Nanobody design against a divalent cation tolerance protein

The surface the nanobody covered on this divalent cation tolerance protein from Alphaproteobacteria centred on a loop carrying histidine, serine, tyrosine and glutamate, bordered by two helices and by strands bearing aromatic and acidic side chains. Every structure and binding effect described here was computed, and none was measured.

Target sequence: MTHAFADGELVTVYVTAESEDVATHIATSLVRDGLIACANVNTGTRSVYKWDGLLQLDNEVTVFMKTSRAKMPAVIERIEKMHSYETPCITVSPIIGGSQPYLEWVAKSVEGDPVPLDDGSDPMSELD

Starting nanobody sequence: DVQLVESGGGLVQPGGSLRLSCAASGRTFSIRFMGWFRQAPGKEREFVVAIFRNGRTYDAVSLEGRFTISRDNAKNTVYLQINSLRPEDTAVYYCASRTSGPGTRVLDARNYQYWGQGTLVTVSS

A model of the two together, with the target as the first chain:
């Protein structure tokens, strides 16, 4: 019996970044800490917008992340702290469907239950 | 207009520490963010750290957290604390600021409107 995800129980997070280094640094931190299941970092994005009435053309990096709605606030907060932009682009879209095994993997990856494979230096050295 | 004056550069030994200052004057209330850049001989100017109006900071990943920016609003001054100095940190350090425009990129030197004259840091054995 497979778990049926409600619309928006899992989400895609979209972020733009100034450079690949900024994007990769953020993405690896979030994956490492179990806040997102994965990220796709894409270079070569041309951004077009008006600033002060003038058309602007910039190169950016885009990032697509998958996580749960429950982790969304923590993900947004972490991205804001780590970002090189004063006001970063962060938008969240509901996942309304997808490959069931993939969605289950996403949900499990961010349950907040990362089991570190034993290294003696992990914080669990304060074992009960 | 905003004027920026750096100070605190000098000769230091590897492993040492140094604090640079950047005093801002003029229309300082309009500053949105300030940053430090550096330029080593024969190299392009490179981003080091920035501080936003709300106090949040961003530092270059490649510099491994050895560079810390702070601000004293009463003196309209930002500081750059440089720790564990290495010979490759030898450069002219520039303070820069931006006062206008929407939320913007701090890594791009072209995004800063006002610049100081620079202060030289030399790290030698």

Numbering runs sequentially along each chain, not by an antibody scheme. At the start, the binder's CDR2 lay along target residues 80 to 86, CDR3 reached Glu18, Trp51 and Asp58 of the target, and Arg32 in CDR1 paired with target Glu86. Each candidate was compared with the parent, the best design up to then.

The first candidate made Ser100Asp and Gly101Pro in CDR3, where the serine had no lasting contact and the glycine grazed target Trp51. The model reported essentially unaltered binding, and the parent stayed. Proline rested against target Trp51 and Asp52 without evident benefit, while aspartate found no partner.

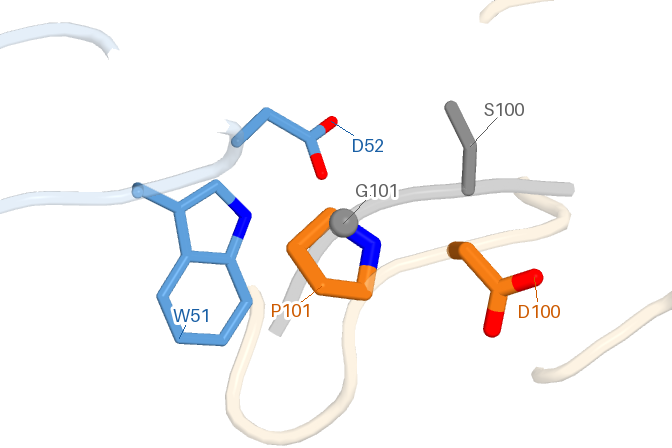
Gly101Pro and Ser100Asp near target Trp51 and Asp52, with old side chains gray, new ones orange and target residues blue. These views use one predicted model apiece and draw its polar contacts as dashes; a bond that most other predictions lack is treated as absent in the text.

Phe52Lys in CDR2 and Leu107Met in CDR3 came next. The phenylalanine had lain against target Tyr85 and Glu86, and the leucine had touched target Glu18 and hydrogen bonded to it through the backbone. If tested, this pair should come out behind the parent, and it was dropped. The model could not place the binder reliably. Losing the aromatic ring was a plausible cause, though methionine could have contributed.

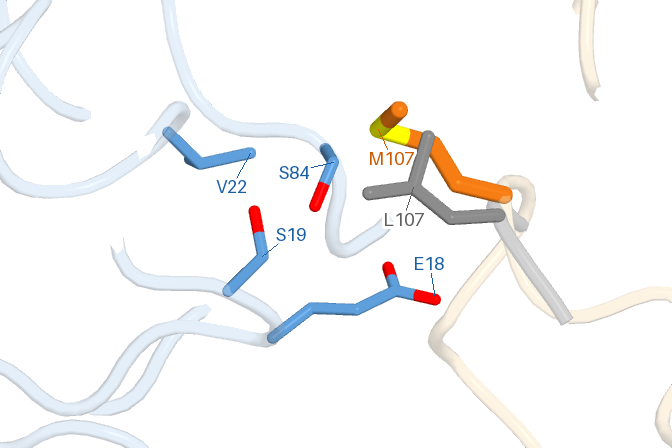
Leu107Met, laid onto the parent's pose, near target Glu18, Ser19, Val22 and Ser84.

Phe29Ser replaced a CDR1 residue with no stable target contact, and Thr104Asn a CDR3 residue that brushed target Ser84, Tyr85 and Glu86. Once these were made, the predicted interaction strengthened, and the candidate became the parent. Asparagine met target Trp51 and Tyr85 and hydrogen bonded to the backbone of Glu86 and Thr87, although binder Arg105 lost its salt bridge to target Glu18. Ser29 made no contact, so the amide's longer reach was the likelier explanation.

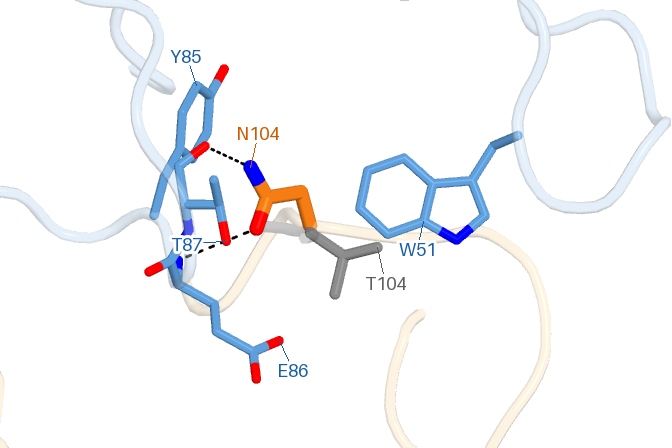
Thr104Asn beside target Trp51, Tyr85, Glu86 and Thr87.

Tyr58Phe altered a CDR2 ring that sat on target Met82, His83 and Ser84, while Arg98Lys altered a CDR3 residue without a steady partner. Model output showed improved binding, and both were kept. Phenylalanine touched the same residues and lysine touched none, so the contacts did not explain the gain. Shedding a hydroxyl beside the nonpolar methionine may have helped.

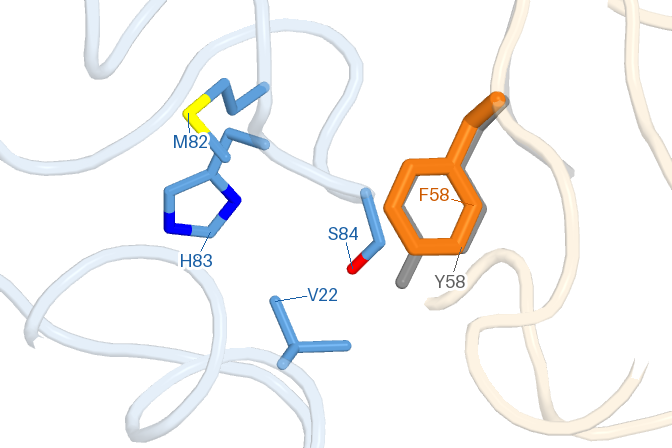
Tyr58Phe beside target Val22, Met82, His83 and Ser84.

Asn104Ser and Arg105Met followed in CDR3. In this parent, the asparagine touched target Tyr85 and bonded to the backbone of Glu86 and Thr87, while the arginine again paired with target Glu18 and bonded to the backbone of Glu18 and Asn59. The candidate was expected to trail the parent and was set aside. Serine kept a backbone bond to target Glu86, and methionine lay among target Glu18, Asp58, Glu60 and Tyr85. A neutral side chain probably suited these carboxylates poorly, and the lost Thr87 bond may also have mattered.

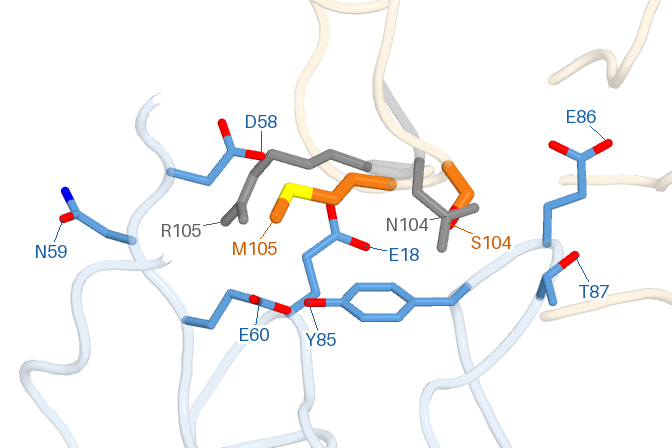
Arg105Met and Asn104Ser among target Glu18, Asp58, Glu60, Tyr85, Glu86 and Thr87.

Gly101Leu and Leu107Ile changed the CDR3 residues that skimmed target Trp51 and held target Glu18, respectively. With both made, the modelled interaction remained about the same, so the parent stood. Leu101 still only skimmed the tryptophan. Ile107 retained the backbone bond and added contact with target Ser84, suggesting that either branched side chain could serve.

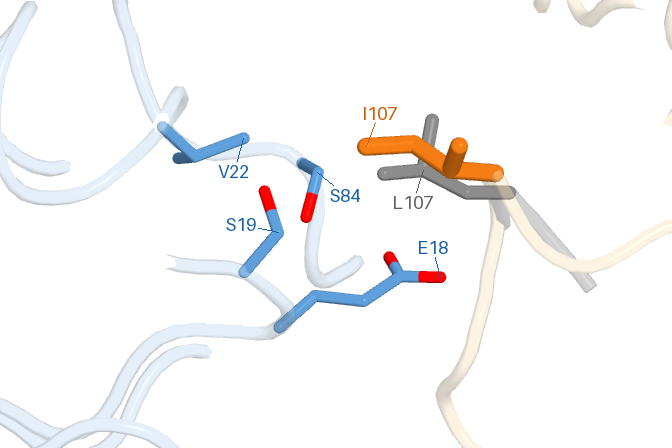
Leu107Ile near target Glu18, Ser19, Val22 and Ser84.

Phe33Val in CDR1 removed a ring in faint contact with target Glu86, and Asn54Ser in CDR2 shortened a residue with no regular contact. Predicted binding improved, making this the new parent. Valine had no steady contact and serine only grazed Glu86. Elsewhere, binder Arg56 gained a bond to the backbone of target Lys81, Pro102 reached target Tyr49, and Gly103 formed a backbone bond with target Glu86, while Asn104 left target Tyr85. The smaller side chains may have let the loops settle differently.

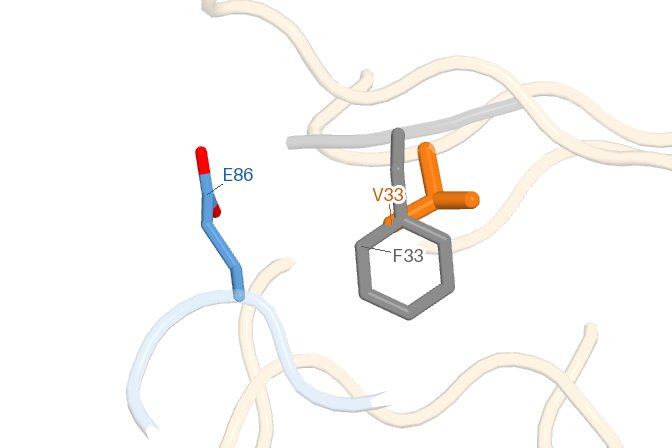
Phe33Val near target Glu86.

Ser30Asp changed a CDR1 position without a lasting contact, and Asp108Gly a CDR3 residue just touching target Glu18. In a test, this candidate should fall behind the parent, and neither change was kept. The contacts of both positions were unchanged and offered no explanation. Glycine may have loosened the loop.

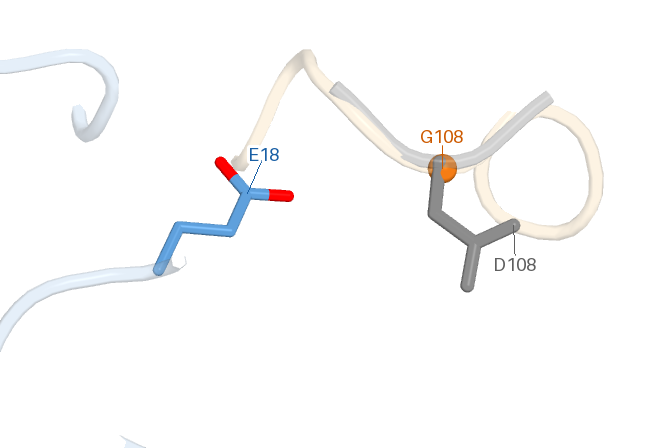
Asp108Gly near target Glu18.

Gly103Trp and Arg105Leu both fell in CDR3. The glycine had made backbone bonds with target Glu86 and Thr87, and the arginine had rested on target Glu18 and Tyr85 while forming salt bridges with Asp58 and Glu60. Once these were made, the computed interaction was severely undermined, and the candidate was discarded. Tryptophan touched target Trp51 and Thr87 but lacked the backbone bonds, and leucine touched only target Asp58. Binder Arg56 and Asn104 also lost hydrogen bonds. Bulk at a close backbone approach and the missing charge probably both hurt.

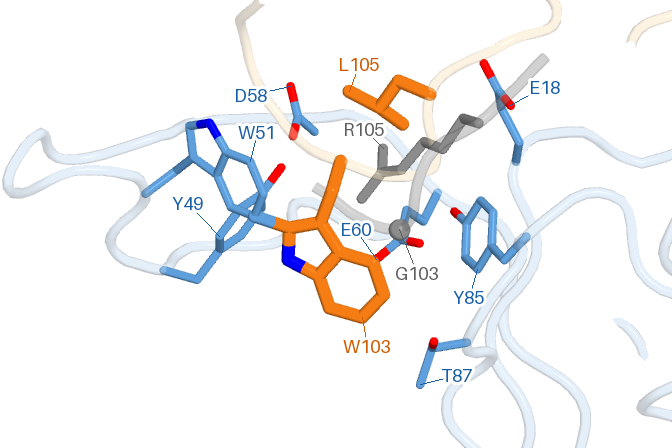
Arg105Leu and Gly103Trp among target Glu18, Trp51, Asp58, Glu60, Tyr85 and Thr87.

Asn104Ile replaced a hydrogen bond partner of target Glu86, and Asp108Lys reversed the charge at the edge of target Glu18. The model returned impaired binding, and the parent was retained. Isoleucine leaned on Glu86 and bonded to it only through the backbone, lysine formed no salt bridge, and binder Arg56 lost its bond to target Glu80. Loss of the polar amide was one possible reason.

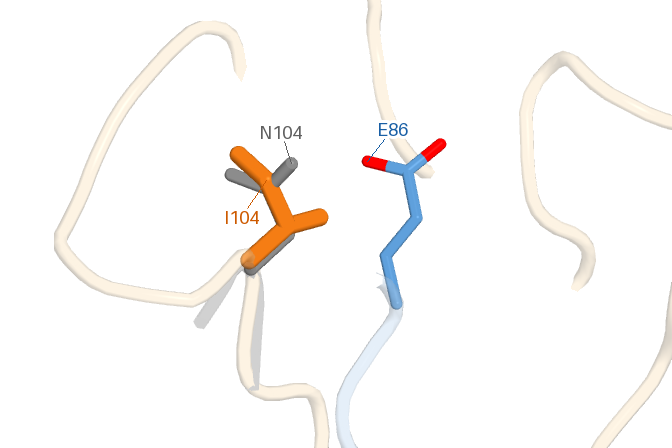
Asn104Ile beside target Glu86.

Phe52Asn and Arg56Lys were paired in CDR2, where the ring covered target Tyr85 and Glu86 and the arginine bonded to the backbone of target Glu80, Lys81, His83 and Tyr85. If tested, the pair should finish far behind the parent, and it was rejected. The pose shifted, asparagine made no steady contact, and lysine kept the bonds to Glu80 and His83 only. A single amine probably could not replace arginine's spread of hydrogen bond donors, though the missing ring could equally have been responsible.

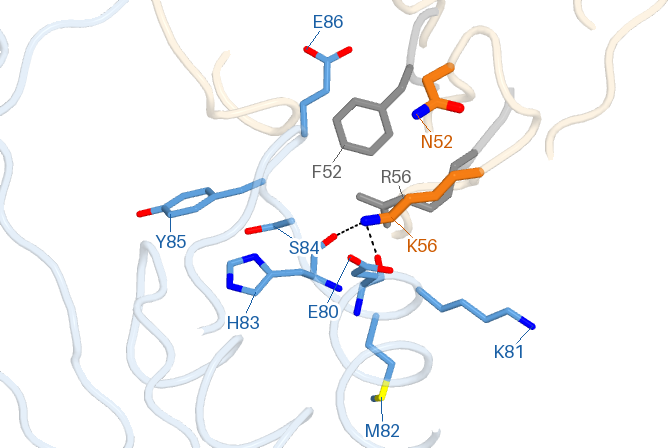
Arg56Lys and Phe52Asn along target residues Glu80 to Glu86.

Pro102Phe and Val106His changed CDR3. The proline had nestled against target Tyr49 and Trp51, and the valine had touched target Ser84 and made a backbone bond to Glu18. With these in place, the predicted interaction weakened sharply, and the parent stayed. Phenylalanine found no stable contact, while histidine kept the Glu18 bond but lay on target Tyr85. Binder Gly103 lost its backbone bonds to target Glu86 and Thr87, suggesting that the larger residues had reshaped the loop.

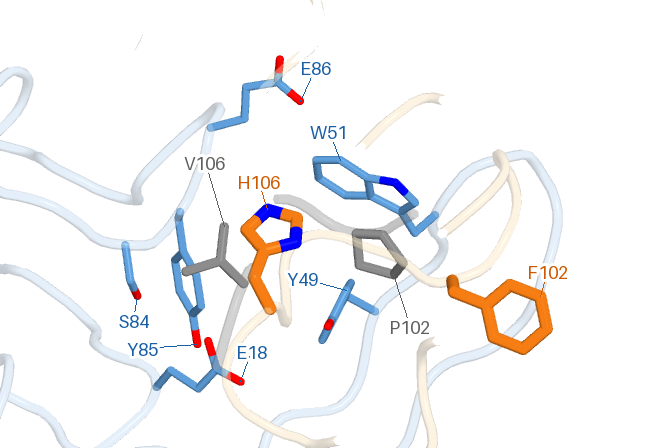
Val106His and Pro102Phe near target Glu18, Tyr49, Trp51, Ser84, Tyr85 and Glu86.

Phe52Trp and Ser54Lys changed the CDR2 ring on target Tyr85 and Glu86 and a neighbour that brushed Glu86. Model output indicated improved binding, and both were carried forward. Tryptophan extended its cover to target Ser84, and binder Val106 gained a backbone bond with that serine. Lysine still only brushed Glu86, so the broader ring seemed the likelier source, although added positive charge could have helped.

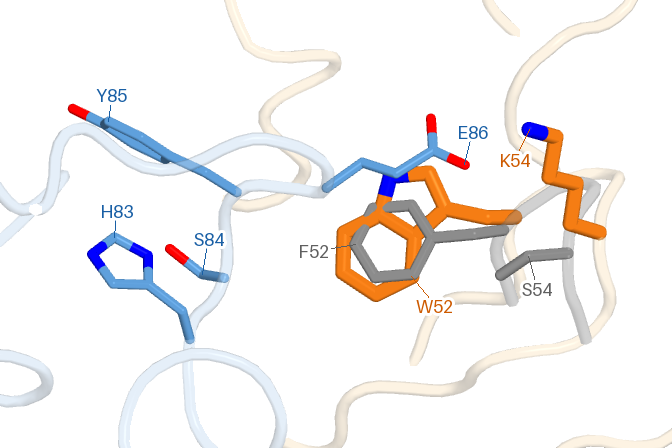
Phe52Trp and Ser54Lys beside target His83, Ser84, Tyr85 and Glu86.

Phe58Gly removed the CDR2 ring resting on target Val22, Met82, His83 and Ser84, and Asp108Arg replaced the CDR3 residue grazing target Glu18. This candidate was predicted to land far behind the parent and was not kept. Glycine made no steady contact, while arginine bonded to the backbone of target Glu18 and Asn59. Those bonds apparently could not offset uncovering the partly nonpolar patch.

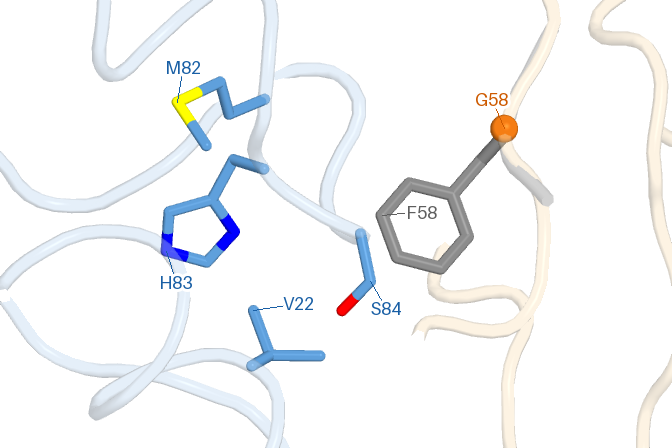
Phe58Gly near target Val22, Met82, His83 and Ser84.

Trp52Asn in CDR2 and Val106Ser in CDR3 replaced the ring over target Ser84, Tyr85 and Glu86 and the valine that touched Ser84 and made backbone bonds to it and to target Glu18. Once both were made, the modelled interaction was greatly weakened, and the parent stood. No dependable binding position emerged. Removing nonpolar bulk from two residues that met Ser84 was the likely cause.

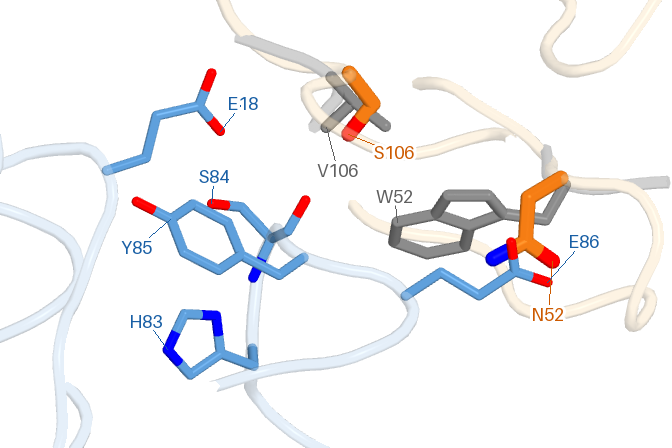
Trp52Asn and Val106Ser, laid onto the parent's pose, near target Glu18, His83, Ser84, Tyr85 and Glu86.

The best design overall was the Phe52Trp and Ser54Lys candidate, predicted to bind far better than the start, with a confidently modelled interface. Relative to the start, it carried Phe29Ser, Phe33Val, Phe52Trp, Asn54Lys, Tyr58Phe, Arg98Lys and Thr104Asn.

Final sequence: DVQLVESGGGLVQPGGSLRLSCAASGRTSSIRVMGWFRQAPGKEREFVVAIWRKGRTFDAVSLEGRFTISRDNAKNTVYLQINSLRPEDTAVYYCASKTSGPGNRVLDARNYQYWGQGTLVTVSS

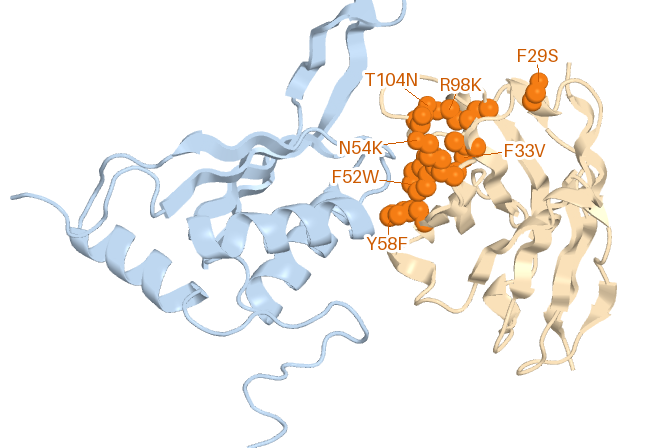
The final complex, with the target pale blue, the binder pale orange and side chains differing from the start shown as orange spheres.

Because changes came in pairs, no single one was isolated. Taken together, the predictions favored aromatic cover of target Met82 to Glu86, with tryptophan at binder position 52 and phenylalanine at 58. They favored arginine at binder 56 for the target backbone from Glu80 to Tyr85, and at 105 for target Asp58 and Glu60. Binder Arg32 on target Glu86 and framework Val61 on target His25 were present at both start and finish but were never varied.

In CDR3, the predictions favored compact Pro102 against target Tyr49 and Trp51, Gly103 and Asn104 bonding to target Glu86, and Val106 with leucine or isoleucine at 107 holding target Glu18 and Ser84. Binder positions 100 and 101 appeared tolerant. The changes to avoid were those found in candidates with weaker predicted binding: removing the ring at 52 or 58, replacing Arg56, Asn104 or Arg105, adding bulk at 102 or 103, and placing a polar residue at 106. Every candidate that replaced Asp108 also fared worse, despite its slight contact with the target.